Mutating a minibinder against an intein splicing domain

The starting design is an 86-residue minibinder that lays its beta sheet against strands and loops of an intein C-terminal splicing domain-containing protein from Bacillota.

Target: MELKYNELLQNLRERKFTFTITGIDGTKYENLSIDIPSYHDTAILFHNCKRPDGSTLRGVFSITPSNLIKAELKDNAAGIIVETTQGIYDIKFSL

Starting design: GSLMIYALRSNPQLAGYLNDSVIKKLAKVMKGYELTNVKKSLETDDVVIFELTFKRGDKTRYAFLVYDKEEKEIFLVFDNGEVYQQ

Folding the sequences together gives this model.
Amino acid sequence: MELKYNELLQNLRERKFTFTITGIDGTKYENLSIDIPSYHDTAILFHNCKRPDGSTLRGVFSITPSNLIKAELKDNAAGIIVETTQGIYDIKFSL
Amino acid sequence: GSLMIYALRSNPQLAGYLNDSVIKKLAKVMKGYELTNVKKSLETDDVVIFELTFKRGDKTRYAFLVYDKEEKEIFLVFDNGEVYQQ
Repeated sequence: MELKYNELLQNLRERKFTFTITGIDGTKYENLSIDIPSYHDTAILFHNCKRPDGSTLRGVFSITPSNLIKAELKDNAAGIIVETTQGIYDIKFSL
Repeated sequence: GSLMIYALRSNPQLAGYLNDSVIKKLAKVMKGYELTNVKKSLETDDVVIFELTFKRGDKTRYAFLVYDKEEKEIFLVFDNGEVYQQ
């Protein structure tokens, strides 16, 4: 099921998740987590994500209405695939 | 231009969260726009985030100033998702 930006934002606000980011150059950051995402009508911001080993991935990742290409709820509703102009997020919801 | 630089430098909410490079980047990207609102949208022990609203007539643009308290680093996130790190 395809999600618009506001629907994506609502799904993320309601659940805990991890995510894997694949950049347009193929660089991959696997199974990142974030303690407190920042949610706005105009952006979703992930500052200083944590790697599985507990180390910090310094920086900010962003999803905005204008960089969002497609957000699609997975068939089992256990996650979301988000395509942006700057990369692809494979989001997995936690129990 | 120079009106935006003055507005940024004189805004009391942004005091201590700006430097010349960040101000110049904002002024360059938002050329022709006026700063109309500053909102501290999130503050934790580790980060402060401000949502900045810019207007030019009927058009509105946004930027986020993300301040990492531990590293004392500033990021700008623009409405197209691009990130500037000083």

In the middle, the binder's Ile49, Phe64, Val66, Phe75 and Val77 cover the target's Leu45, His47 and Val60. To one side, the binder's Asp68 and Glu71 pair with the target's Arg58, while the backbone of binder residues 79 to 81 hydrogen-bonds to the target's Ser62, Thr64, Ser66 and Gln86. All structures here are computer models, and every effect on binding is predicted from them rather than measured. Mutations always refer to the binder.

We begin with Y62V/F75E. Tyr62 rests on the target's Thr42, and Phe75 on its His47, Gly59 and Val60. The pair is predicted to diminish binding. Valine hardly reaches Thr42, and glutamate keeps only Gly59. Lost aromatic coverage is a likely cause, though we cannot divide the blame.

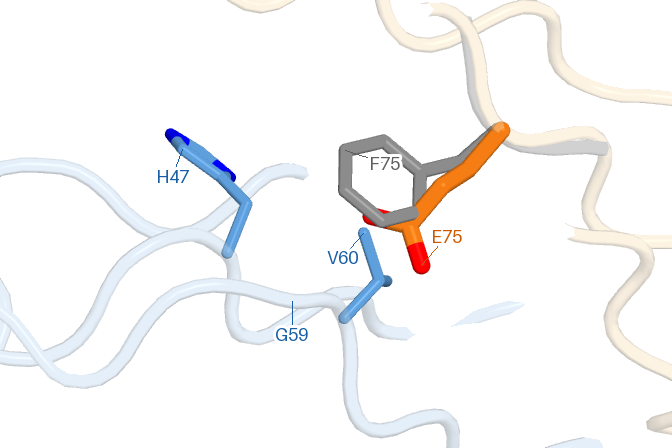
F75E beside the target's His47, Gly59 and Val60, with the old side chain gray, the new one orange and target residues blue. The close-ups each come from a single predicted structure, whose polar contacts are dashed; only those that persist from model to model count as bonds in the text.

S41T alters a first-strand serine that grazes the target's Ser38 and His40. Predicted binding is essentially unchanged. Threonine's extra methyl group brings closer contact with His40, apparently to little effect.

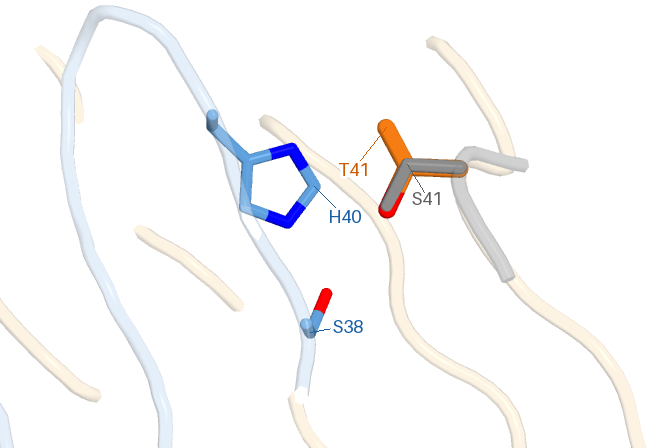
S41T with the target's Ser38 and His40.

In the last strand, V83I enlarges a valine that just reaches the target's Val60. The result is a predicted loss. Isoleucine sits more fully against Val60, so the contacts do not explain this outcome.

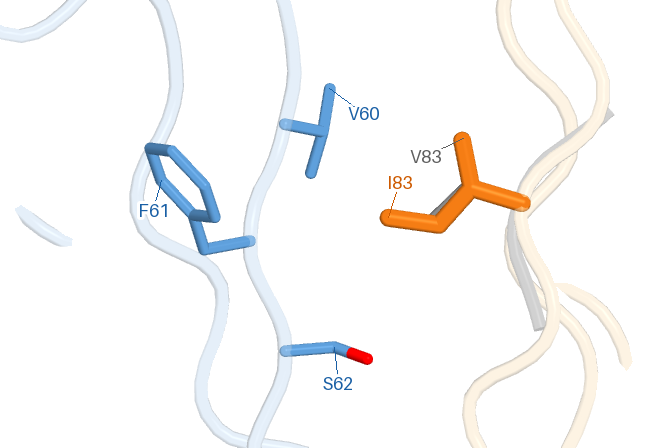
V83I with the target's Val60, Phe61 and Ser62.

Next comes F64H/E73Q. Phe64 spans the target's His40, Thr42, Ala43 and Leu45, while Glu73 has no lasting contact. Binding is predicted to stay about level. Histidine covers much the same patch and hydrogen-bonds to Thr42, and Gln73 stays clear of the target. Another flat ring can probably serve at position 64.

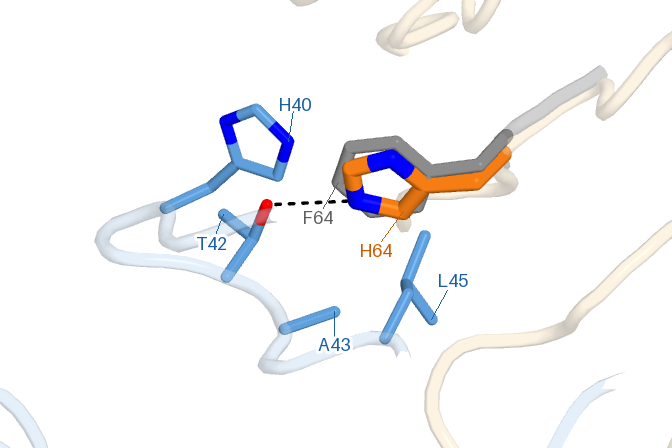
F64H with the target's His40, Thr42, Ala43 and Leu45.

V66T puts a hydroxyl in place of a methyl on a valine that lies against the target's His47 and Val60. This is predicted to diminish binding. Threonine only skims those residues, and the binder's Asp68 loses hold of His47. The shape is similar, so this central spot seems to prefer a nonpolar group.

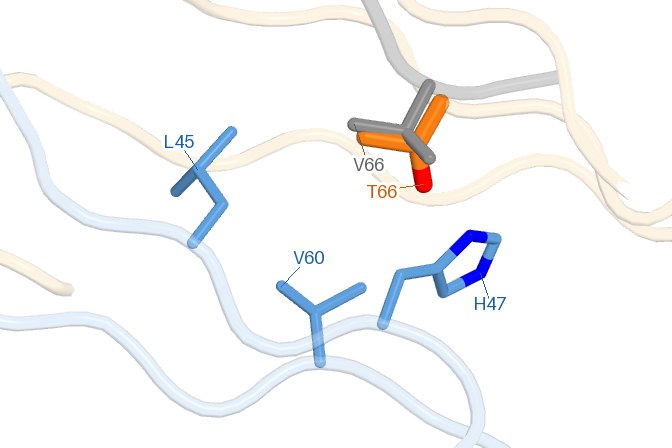
V66T with the target's Leu45, His47 and Val60.

Back in the first strand, L42F replaces a leucine that leans on the target's Ile36. Here we get a predicted gain, and this variant becomes the working design. The ring extends along Ile36, Pro37 and Ser38, and that wider reach plausibly accounts for the benefit.

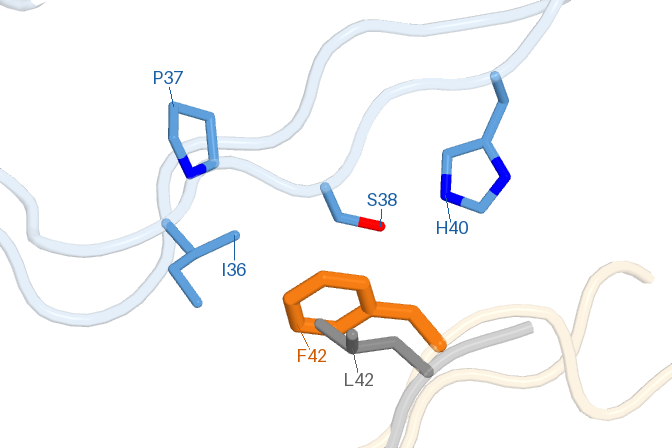
L42F with the target's Ile36, Pro37, Ser38 and His40.

R9Y/G81D combines a helix arginine that makes no steady target contact with a glycine whose backbone bonds to the target's Ser62. The predicted loss is large. Tyr9 remains out of contact. Asp81 hydrogen-bonds to the target's Asn67 and Thr85, but the Ser62 bond goes, as do backbone bonds from the binder's Asp79 to Thr64 and Asn80 to Gln86. A side chain may displace this stretch, although R9Y could also contribute.

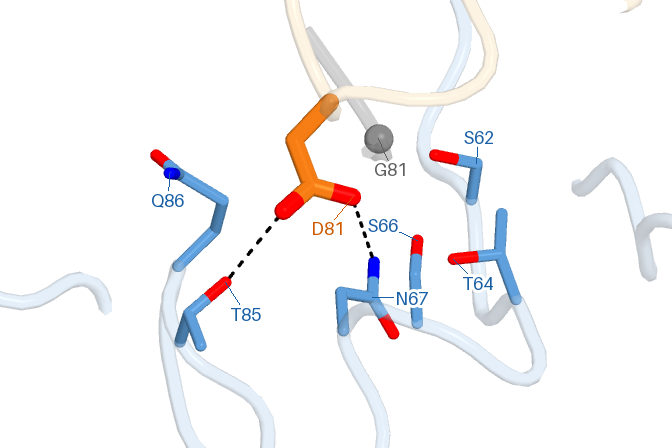
G81D with the target's Ser62, Thr64, Ser66, Asn67, Thr85 and Gln86.

One position along, E82T changes a glutamate that brushes the target's Gln86. The prediction scarcely moves. Threonine makes equally light contact, suggesting that this position contributes little.

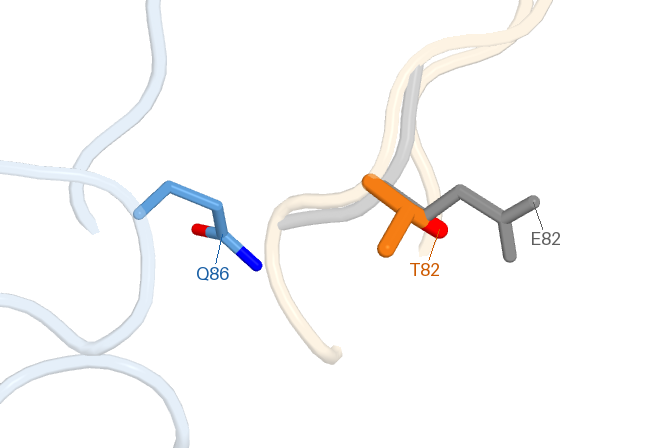
E82T with the target's Gln86.

G81S returns to the glycine bonded to the target's Ser62, now as a single mutation. It is predicted to diminish binding. Serine finds the target's Asn67 and Gln86 but gives up the backbone bond. Glycine probably permits a close approach that even a small side chain hinders.

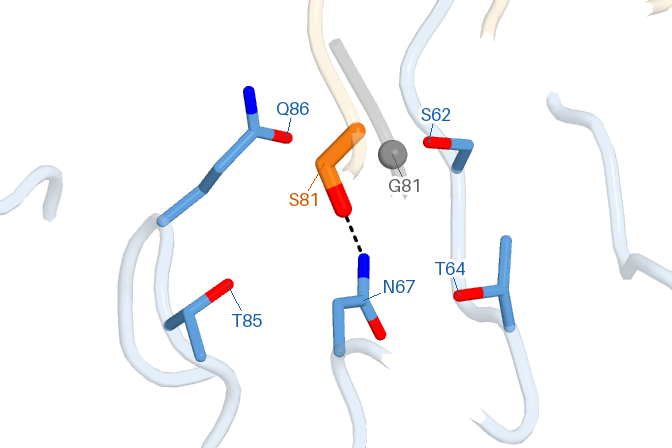
G81S with the target's Ser62, Thr64, Asn67, Thr85 and Gln86.

F78L trims a fourth-strand phenylalanine with only a glancing contact to the target's Thr64. Predicted binding holds steady. Leucine is just as peripheral, so the ring seems dispensable. The working design still carries only L42F.

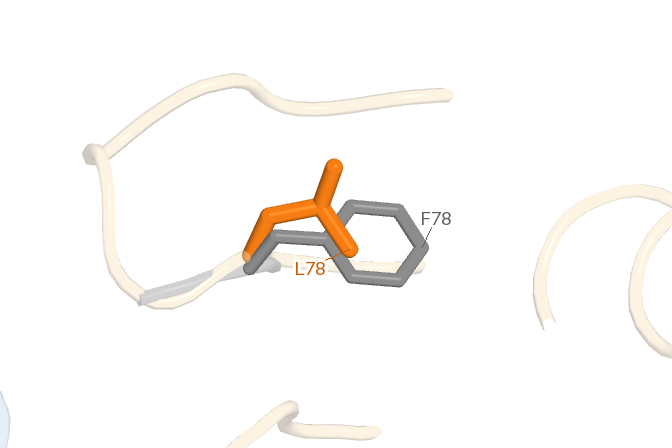
F78L, with no target residue close enough to be drawn.

S41D/E82H changes two residues that lightly touch the target, at His40 and Gln86 respectively. Together they are predicted to diminish binding sharply. Asp41 hydrogen-bonds to His40 and His82 remains marginal, while the binder's Val66 and Asp68 lose the target's His47, which Phe42 now meets. The center may have shifted, but neither mutation can be singled out.

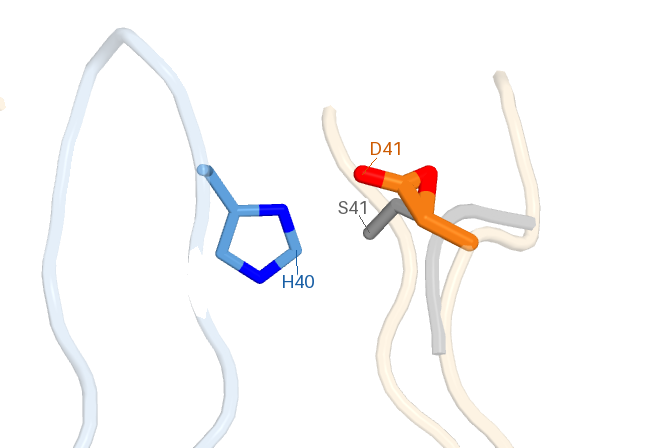
S41D with the target's His40.

Now consider V66A/E71R. Val66 contacts the target's His47 and Val60, and Glu71 forms a salt bridge with its Arg58. This variant gives a predicted loss. Alanine hardly reaches His47, Arg71 sets a positive charge beside Arg58, and the binder's Asp68 loses its own salt bridge there. Both poorer packing and repulsion are plausible causes.

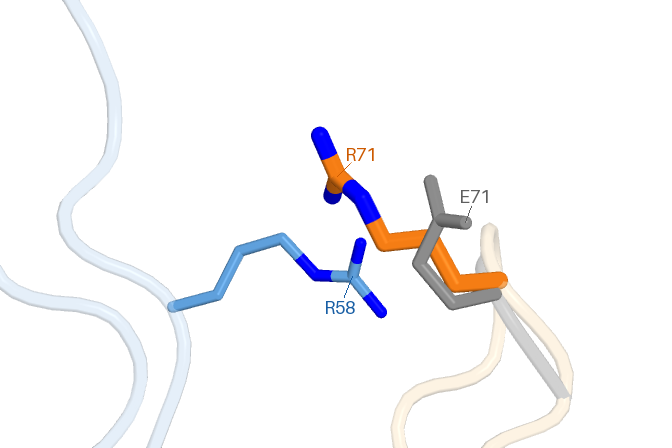
E71R with the target's Arg58.

F42K/F64P replaces the ring along the target's Ile36 to Ser38 and the ring over its His40, Thr42, Ala43 and Leu45. A large predicted loss follows. Lysine retains only Ser38, through a hydrogen bond, and proline only Leu45. Proline also lacks the backbone hydrogen that strand pairing needs, so it may distort the sheet, though this pair cannot establish that.

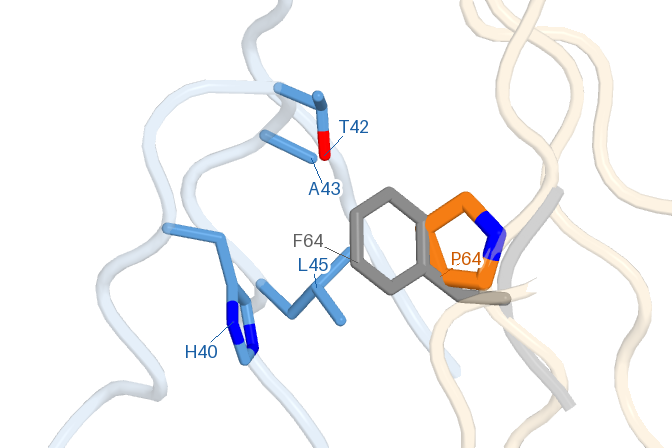
F64P with the target's His40, Thr42, Ala43 and Leu45.

D68Y changes the aspartate that hydrogen-bonds to the target's His47 and Asn48 and pairs with its Arg58. Binding is predicted to diminish greatly. Tyrosine touches His47, Asn48 and Val60 and bonds to the target's backbone, but it cannot form the salt bridge. The binder's Phe42, Val47 and Phe64 each lose a contact, suggesting that the bulk unsettles the wider fit.

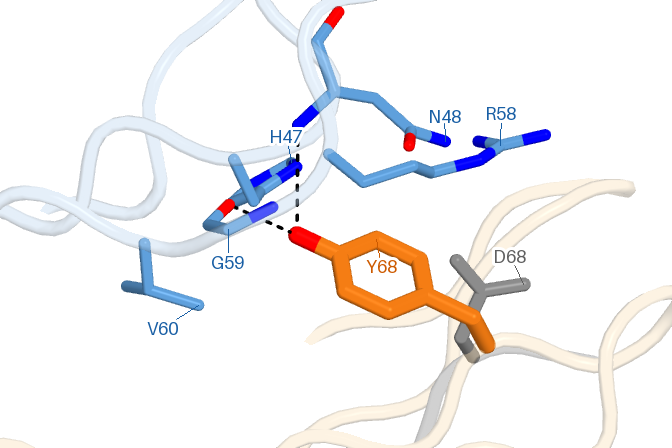
D68Y with the target's His47, Asn48, Arg58, Gly59 and Val60.

In F75R/G81L, the outgoing residues are the phenylalanine on the target's Gly59 and Val60 and the glycine bonded to its Ser62. The pair produces a large predicted loss. Arginine gives up Val60, leucine forfeits the backbone bond, and the binder's Val66 and Asp68 leave the target's His47. Both mutations echo earlier changes at these positions, and either could be costly.

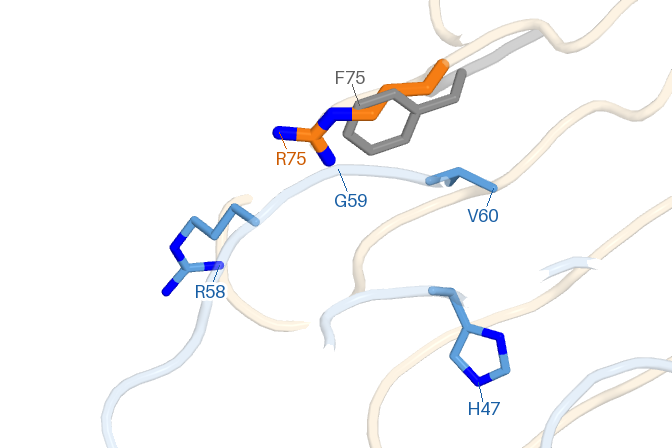
F75R with the target's His47, Arg58, Gly59 and Val60.

I49V/F78L shortens a second-strand isoleucine resting on the target's Leu45, along with the phenylalanine near its Thr64. This is predicted to boost binding, and both mutations join the working design. Val49 makes only light contacts, and Leu78 stays peripheral. The binder's Ser41 now hydrogen-bonds to the target's His40, and Phe42 reaches His47 as Asp68 releases it. Since F78L alone was neutral, I49V is the likelier source, perhaps by letting the neighboring strand settle closer.

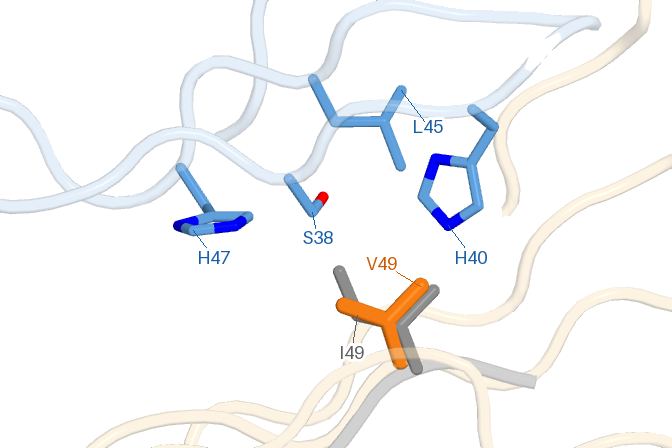
I49V with the target's Ser38, His40, Leu45 and His47.

On this background, F42K alone replaces the ring that touches the target's Ile36, Pro37, Ser38 and His47. There is no clear predicted change, so Phe42 stays. Lysine lies against Ser38 and hydrogen-bonds to the backbone of Ile36 and Pro37, which may compensate for the missing ring. That points toward the proline in the earlier F42K/F64P loss, although the backgrounds differ.

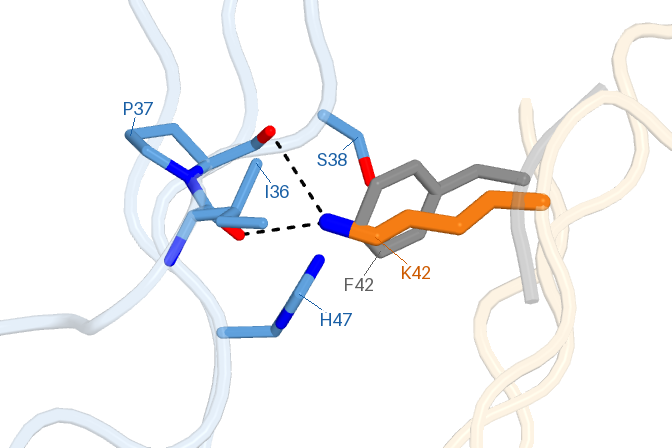
F42K with the target's Ile36, Pro37, Ser38 and His47.

The best design overall carries L42F/I49V/F78L, with a large predicted gain over the start and a confidently modelled interface.

Final design: GSLMIYALRSNPQLAGYLNDSVIKKLAKVMKGYELTNVKKSFETDDVVVFELTFKRGDKTRYAFLVYDKEEKEIFLVLDNGEVYQQ

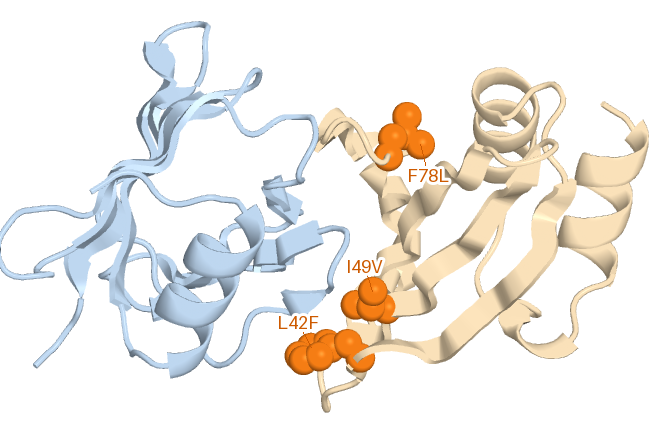
The final complex, with the target pale blue, the binder pale orange and side chains that differ from the start as orange spheres.

So what does this target want? The predictions favor a largely nonpolar center over its Leu45, His47 and Val60, supplied by the binder's Val66, Phe75 and Val77, with a flat ring at binder position 64. They favor a side chain at 42 that reaches along the target's Ile36 to Ser38, as phenylalanine and lysine both do, and probably the smaller valine at 49. Near the target's Asn48 and Arg58, they favor Asp68 and acidic neighbors, with the binder's Glu73 providing the salt bridge in the final model. Binder position 81 is best left as glycine, preserving its backbone bond to the target's Ser62.

The predictions argue against a polar residue at 66, a bulky ring at 68, isoleucine at 83 and any of the side chains tried at 81. On the less direct evidence of paired mutations, they also discourage proline at 64, charge at 75 and a positive residue beside the target's Arg58. An added contact is no guarantee of a predicted gain, especially when it displaces the ones already there.